# Reshaping a nanobody interface with a bacterial carrier domain

The target was a carrier domain-containing protein from bacteria.

Target sequence: MNDENLNKLTDVFRTLFNYPDLVLHDGLVAADVPGWDSFNHINLIINIEEEFGVQFTNDEVTKMQNIGDLKKILALKIPA

Starting nanobody (VHH), numbered sequentially along the chain: EVQLVESGGGLVQPGGSLRLSCVGSGRYFNLYDMGWYRQAPGQEPEFLARIDYFGNTKYADSVKGRFTISRDLAKSTVYLQMDYLKPEDTAVYYCNAFSSVLGEEAWGQGTQVTVSS

Here is the predicted structure of the unmutated complex.
């Protein structure tokens, strides 16, 4: 994932969770971020899809167990 | 559009056990809150249990300690384990998928559970 796309993804997280200093390291999980409940998980997925112009499948969403997984899956969906 | 199919209902003796399954499909299905409700003839639907994406659960007082909701995200399936069944548990059991974010709700067609001697 290039730096431009990582910055965009970081801004989506920081805005959604009102957490301006959040850093998206690969080991980050939902329990590490205040307010990351099932309601905001759906909001997060939708906001990422809108920001990057992509659509995730059920299987892809299920495989997102940490930020590292999310970054890898998103990188494969973004047009070159 | 989310679609749900329940199975596992049947006839069981008092004190027995059943495990209901609900297989779902559709976009975002695995992100929905999933639940079980039941309705006996002439009664209003009754909430039983709910589970969210992260596995947090909630139970109606009437079934606490006897019923257990679980889900397998890889199989897109939600389960209701029902133990120590009583005749008053006789009803049609419905699986429900709900998302307030998407403003959507879906119901299965139901599966009959009959608890009788």
């Amino acid at each position: 994932m290039n730096d431009e796309n990582l910055n965009k993804l970081t801004d989506v997280f920081r805005t959604l969770f009102n957490y301006p200093d959040l850093v998206l390291h690969d080991g980050l999980v939902a329990a590490d971020v205040p307010g990351w409940d099932s309601f905001n998980h759906i909001n997060l997925i939708i906001n990422i899809e809108e920001e990057f112009g992509v659509q995730f499948t059920n299987d892809e969403v299920t495989k997102m167990q940490n930020i590292g997984d999310l970054k890898k899956i998103l990188a494969l969906k973004i047009p070159a | 559009e989310v679609q749900l199919v329940e199975s596992g209902g049947g006839l069981v003796q008092p004190g027995g056990s059943l495990r209901l399954s609900c297989v779902g499909s559709g976009r975002y299905f695995n992100l929905y809150d999933m639940g079980w409700y039941r309705q006996a003839p002439g009664q209003e639907p009754e909430f039983l249990a709910r589970i969210d994406y992260f596995g947090n659960t909630k139970y109606a007082d009437s079934v606490k300690g006897r019923f257990t909701i679980s889900r397998d995200l890889a199989k897109s399936t939600v389960y209701l384990q029902m133990d120590y069944l009583k005749p008053e548990d006789t009803a049609v059991y419905y699986c429900n998928a709900f998302s307030s974010v998407l403003g959507e709700e879906a119901w299965g067609q139901g599966t009959q559970v009959t608890v009788s001697s």

All structures and binding effects described here were predicted by computation, and none was measured.

## CDR1 and CDR2

Where the first candidate changed Y to D at position 28 and L to I at position 31, the binder's predicted affinity fell sharply. Binder Y28 had hydrogen-bonded to target E49, and binder L31 had rested against target I42, I45 and V61. The candidate could not be placed reliably, so its contacts were unknown, though an aspartate near E49 might be repelled.

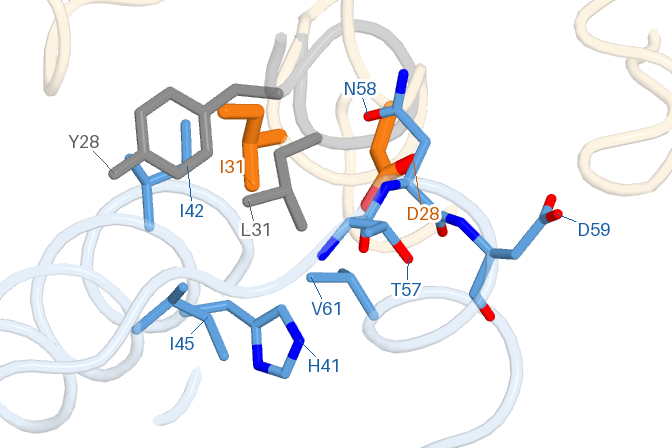
Y to D at position 28 and L to I at position 31, overlaid on the earlier pose near target I42, I45, N58 and V61, with old side chains gray, new ones orange and target residues blue. Throughout, dashed lines are the polar contacts of just the one model drawn; the text goes by what most predictions agree on, which may be fewer bonds.

Computed for Y to W at position 53 with F to M at position 54: much weaker binding to the target. Binder Y53 had hydrogen-bonded to the backbone of target V61, while binder F54 had covered target A30, W36, D37, S38 and H41. No trustworthy pose emerged to show what the replacements did.

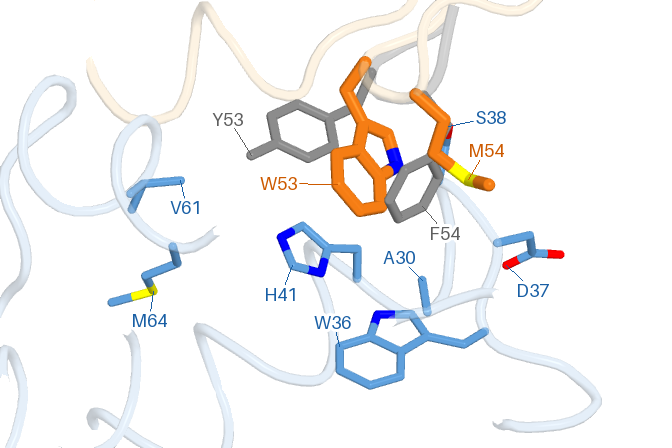
Y to W at position 53 and F to M at position 54, with target W36, H41 and V61.

On a quick pass, D to Y at position 52 with Y to Q at position 53 seemed to hurt predicted binding badly. Binder D52 had sat against target S38, and binder Y53 against target H41. Crowding at 52 or losing the ring at 53 could have been responsible, but the modelled complex was too uncertain to tell.

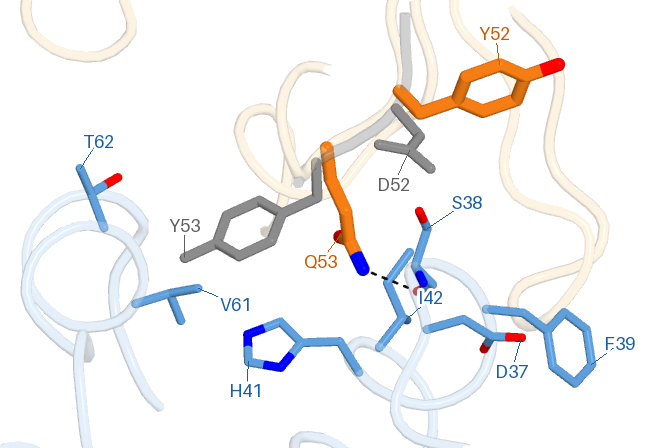
D to Y at position 52 and Y to Q at position 53, with target S38, H41 and V61.

## CDR3 and the target helix around I42

Where F to L at position 98 and S to E at position 100 were made, predicted affinity was roughly preserved. Neither residue at 98 engaged the target steadily. Binder E100 leaned on target F39, which serine had only grazed, but the pair brought no clear gain and was not kept.

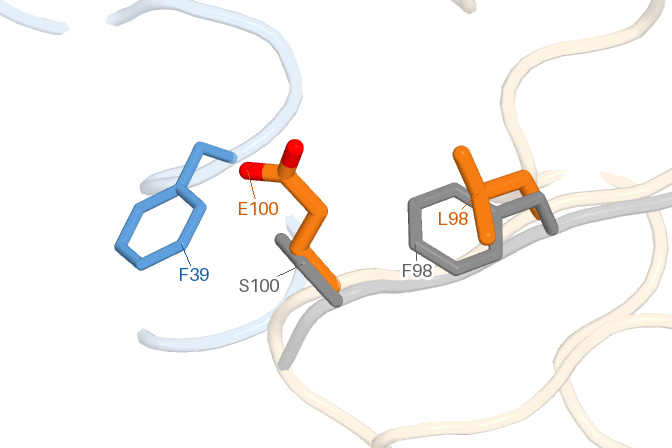
F to L at position 98 and S to E at position 100, with target F39.

Computed for D to P at position 33 with L to F at position 102: weaker binding. Binder F102 met target I42 and I46 just as leucine had, and binder P33 only brushed target S38 and I42. The contacts did not explain the loss, although proline may have strained CDR1.

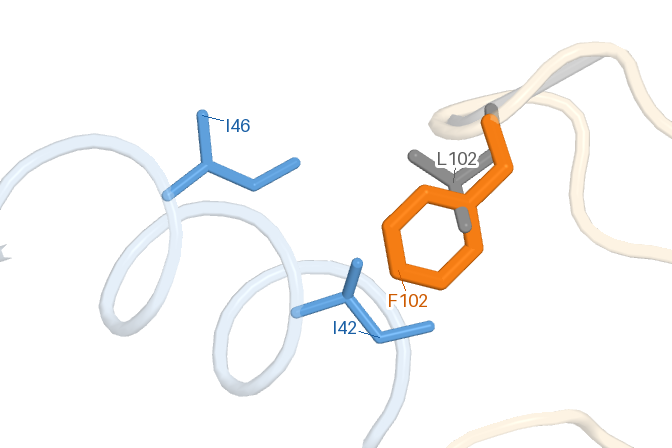
L to F at position 102, with target I42 and I46.

At first look, Y to R at position 28 with V to Y at position 101 seemed to help predicted binding. Binder R28 formed a salt bridge with target E49 and reached I46. Binder Y101 kept valine's contacts with target F39, I42 and N43, extended to I46 and hydrogen-bonded to N43, while binder S100 settled against F39. A large ring with a polar tip plausibly suited this mostly hydrophobic helix face, though either substitution could have supplied the gain. This candidate became the parent sequence.

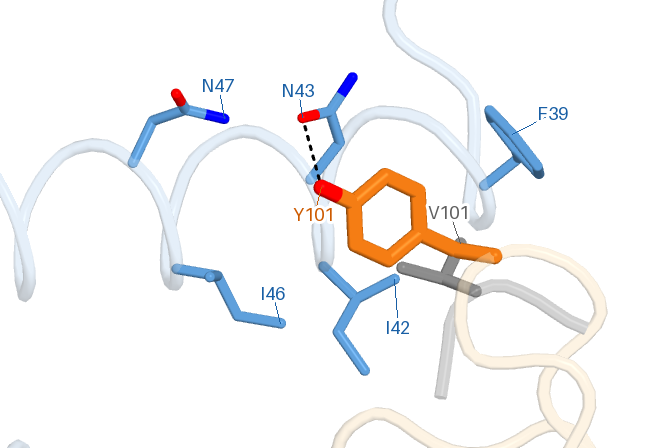
V to Y at position 101, with target F39, I42, N43 and I46.

Where F to Y at position 29 and Y to T at position 101 were made, modelled affinity dropped steeply. Binder Y29 kept a backbone hydrogen bond to target N58 and also lay against that residue. Binder T101 bonded to the backbone of target F39 but gave up the N43 hydrogen bond. Neither it nor binder R28 reached target I46, so leaving that hydrophobic side chain less covered may have been costly.

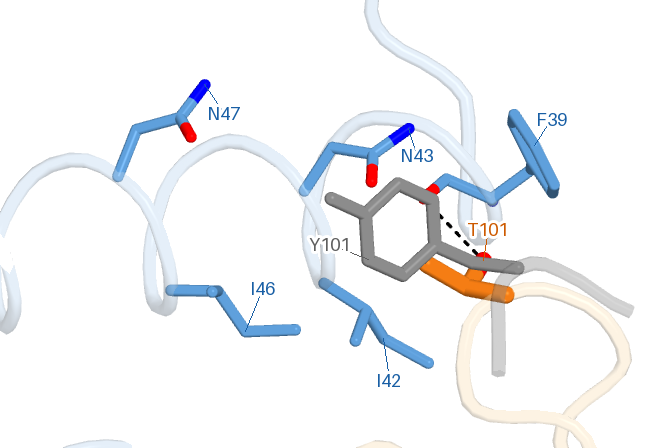
Y to T at position 101, with target F39, N43 and I46.

Computed for F to Y at position 29 with Y to N at position 101: weaker binding. Binder N101 hydrogen-bonded to target N43 and the F39 backbone but fell short of I46. Binder R28 shifted from target I46 to V61, and binder G26 and R28 lost their backbone bonds to target N58, which bonded to binder S76 instead. Only position 101 differed from the previous candidate, so asparagine was tolerated better than threonine here.

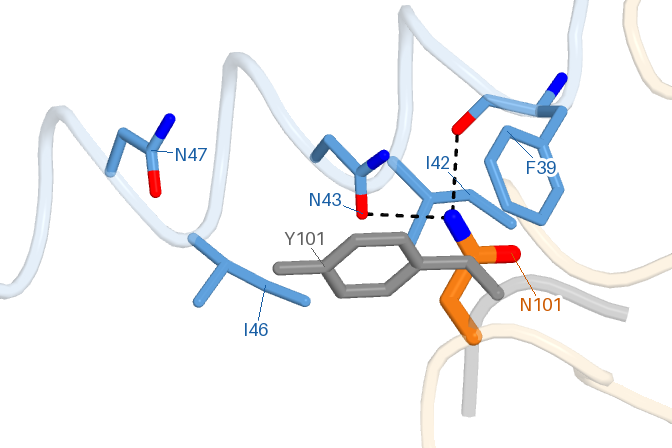
Y to N at position 101, with target F39, I42 and N43.

A quick pass on S to A at position 99 with Y to G at position 101 suggested a loss of predicted binding. Position 99 stayed at the fringe of target I42, while glycine, lacking a side chain, scarcely met target F39 and N43. The same backbone bonds to target N58 disappeared. This candidate still fared less badly than the threonine one, so contact at 101 alone did not explain the size of these losses.

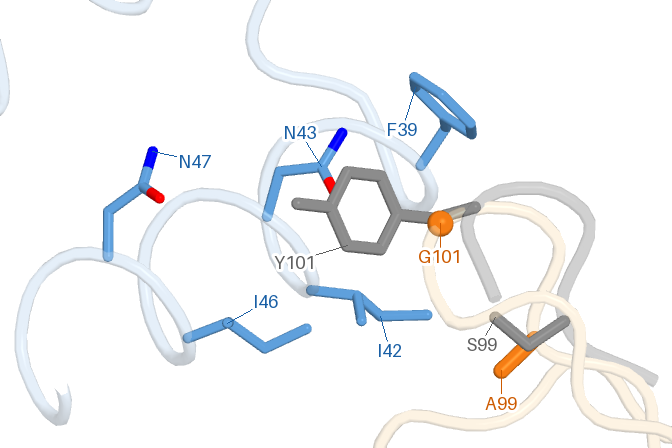
S to A at position 99 and Y to G at position 101, with target F39, I42 and N43.

## CDR1 beside target E49 and N58

Where R to Y at position 28 and S to E at position 100 were made, predicted affinity climbed. The restored binder Y28 traded the salt bridge with target E49 for a hydrogen bond and lay across I42, I46 and E49, perhaps serving both the hydrophobic patch and its charged rim. Binder E100 contacted target F39, as serine had. Elsewhere, binder L31 gained target H41, and binder L102 let go of target I46. Both substitutions entered the parent sequence.

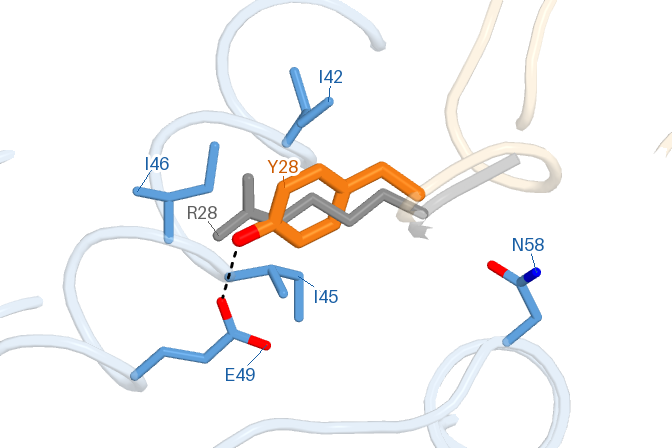
R to Y at position 28, with target I42, I46, E49 and N58.

Computed for R to S at position 27 with D to L at position 33: far weaker binding. Binder R27 had paired with target E49, lain against Q55 and bonded to the F56 backbone, whereas serine merely skimmed N58. Leucine could not replace the hydrogen bond from binder D33 to target S38, although binder D52 took it over. The lost salt bridge was a plausible cause, but it was not tested alone.

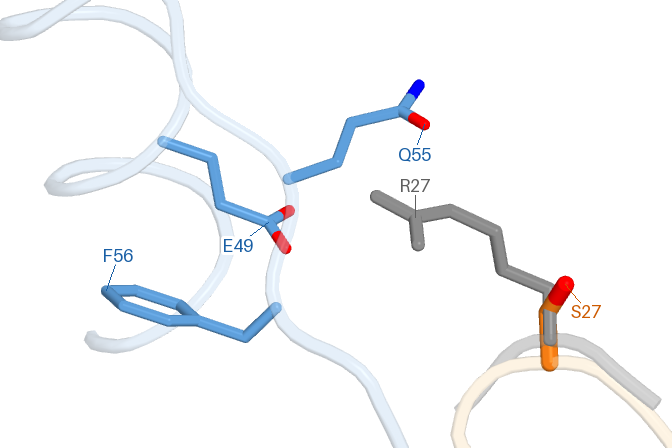
R to S at position 27, with target E49, Q55 and F56.

On a quick pass, F to I at position 29 with E to R at position 104 seemed to improve predicted binding. Binder I29 made only glancing contact with target N58, where F29 had formed a backbone hydrogen bond, and position 104 had no lasting contact before or after. The contacts did not account for the gain, though added positive charge might have suited this acidic target. The candidate became the parent sequence.

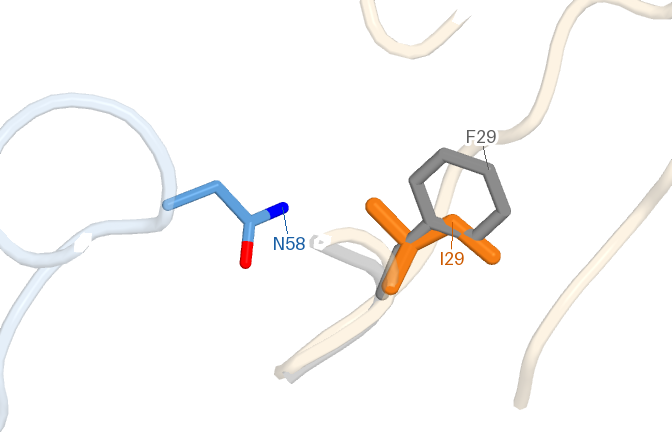
F to I at position 29, with target N58.

Where Y to I at position 28 and F to L at position 54 were made, predicted affinity fell a long way. Binder I28 touched only target V61, abandoning I42, I46, E49 and N58. Binder L54 retained only target D37 from the broad surface under phenylalanine. Both replacements were hydrophobic, which suggested that ring shape, reach or the tyrosine hydroxyl mattered beyond greasiness.

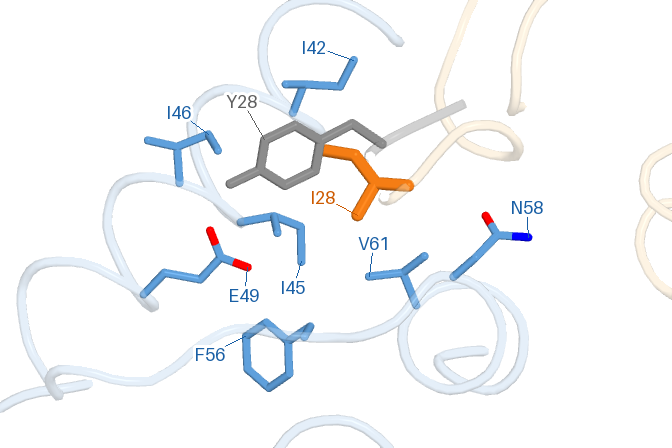
Y to I at position 28, with target I42, I46, E49 and V61.

## The binder loops around target H41 and N43

Computed for Y to Q at position 53 with E to Y at position 100: much weaker binding. Binder Q53 contacted target S38 and H41 but lacked tyrosine's bond to the V61 backbone, and binder D52 slipped off S38. Binder Y100 met target F39 as glutamate had. The contact changes pointed toward CDR2, without ruling out a cost at 100.

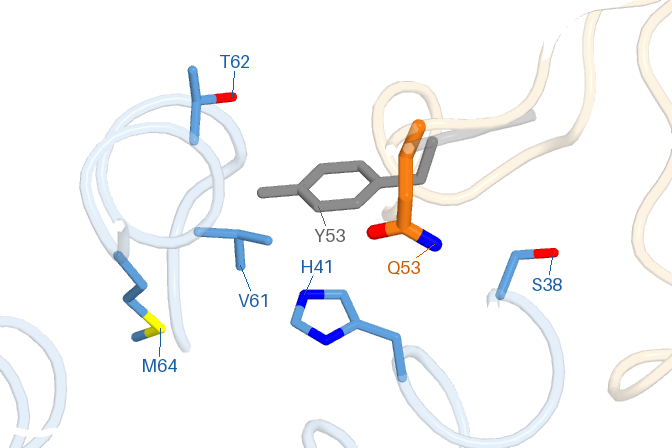
Y to Q at position 53, with target S38, H41 and V61.

At first look, Y to F at position 101 with L to N at position 102 seemed to hurt predicted binding severely. Binder F101 preserved the ring's contacts but had no hydroxyl to offer target N43. The polar binder N102 hardly reached target I42, and binder F54 lost target W36. Either the missing hydrogen bond or the thinner hydrophobic cover could have mattered.

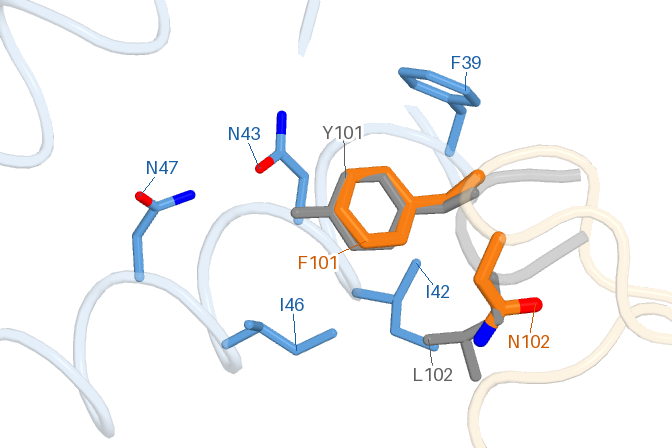
Y to F at position 101 and L to N at position 102, with target I42, N43 and I46.

Where L to P at position 31 and Y to R at position 101 were made, modelled affinity plunged. Binder L31 and Y101 had both rested on target I42 and its neighbours, and no dependable arrangement was found for their replacements. Proline may have distorted CDR1, and arginine would have brought a charge to a largely nonpolar surface.

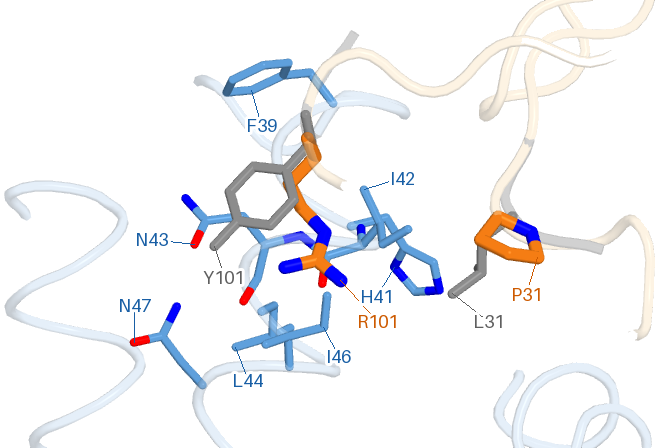
L to P at position 31 and Y to R at position 101, overlaid on the earlier pose near target F39, H41, I42 and N43.

Computed for I to F at position 29 with Y to V at position 101: far weaker binding. Both substitutions restored starting residues. Binder F29 regained its backbone bond to target N58, but binder V101 lost target I46 and the N43 hydrogen bond, and binder Y28 withdrew from target I42. This fitted a useful role for tyrosine at 101 without separating it from position 29.

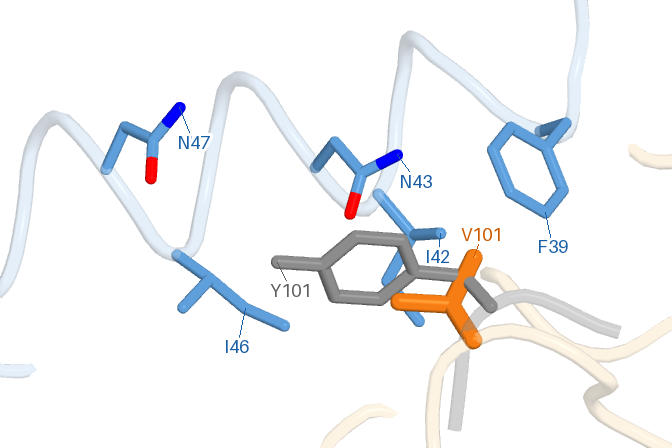
Y to V at position 101, with target F39, I42, N43 and I46.

A quick pass on Y to H at both positions 53 and 101 pointed to reduced predicted binding. Binder H53 stayed against target H41 and hydrogen-bonded to it, but lost the V61 backbone. Binder H101 kept target F39, I42 and N43 as neighbours, without the I46 contact or the N43 bond. Histidine's shorter side chain may have filled only part of each tyrosine's role.

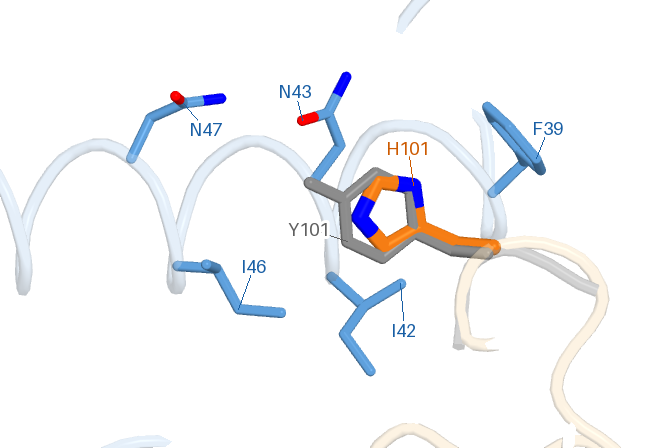
Y to H at position 101, with target F39, I42 and N43.

Where R to N at position 27 and F to M at position 54 were made, predicted affinity dropped sharply. The short, neutral binder N27 lost target E49 and Q55. Binder M54 kept most of phenylalanine's footprint, but both it and binder D52 left target S38, and binder Y53 lost its bond to target V61. The damage could have come from either loop.

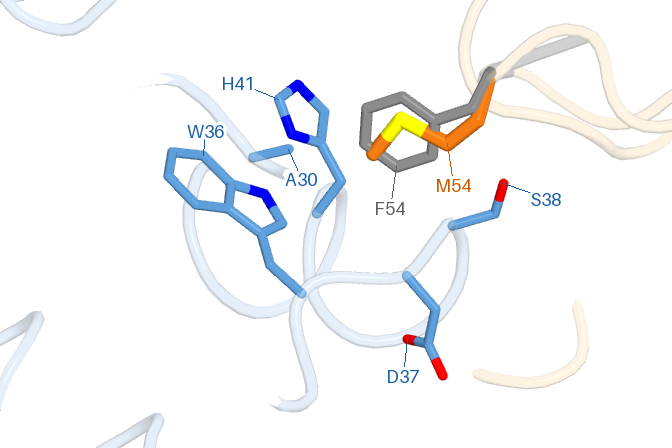
F to M at position 54, with target A30, W36, D37, S38 and H41.

## The whole interface

The best design carried F to I at position 29, S to E at position 100, V to Y at position 101 and E to R at position 104. It was predicted to bind far better than the starting nanobody, and its interface was modelled with confidence.

Final sequence: EVQLVESGGGLVQPGGSLRLSCVGSGRYINLYDMGWYRQAPGQEPEFLARIDYFGNTKYADSVKGRFTISRDLAKSTVYLQMDYLKPEDTAVYYCNAFSEYLGREAWGQGTQVTVSS

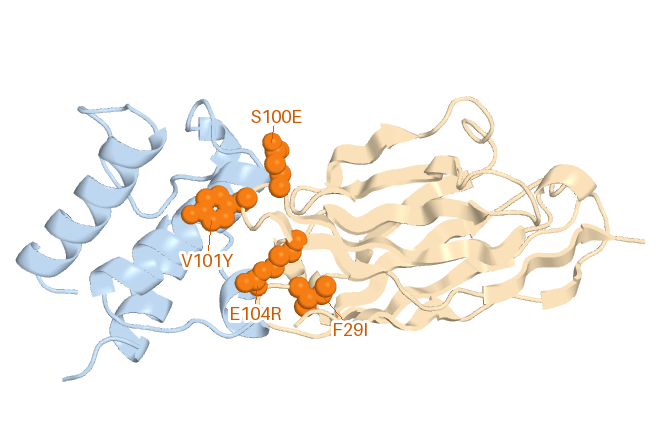
The final complex, with the target pale blue, the binder pale orange and side chains that differ from the start as orange spheres.

The predictions favored a binder that covered the hydrophobic face around target F39, I42, I45 and I46 while bonding to its polar edges. Tyrosines at binder positions 28 and 101 did both, reaching target E49 and N43 respectively, and leucines at 31 and 102 added hydrophobic cover. In CDR1, the favored design had a long, positive arginine at 27 for target E49, backbone bonds from binder G26 and Y28 to target N58, and a hydrogen bond from binder N30 to target T62. In CDR2, it kept aspartate at 52 beside target S38, tyrosine at 53 to span target H41 and V61, and phenylalanine at 54 for the surface around target W36. Binder I29, E100 and R104 arrived in improved candidates, but their separate contributions remained unknown.

The predictions disfavored candidates that shortened and neutralized position 27, replaced the rings at 53, 54 or 101, put aspartate or isoleucine at 28, introduced proline into CDR1, or exchanged the leucines at 31 and 102. Because substitutions were always made in pairs, these warnings were firmest where losses recurred with different partners, as at positions 53 and 101.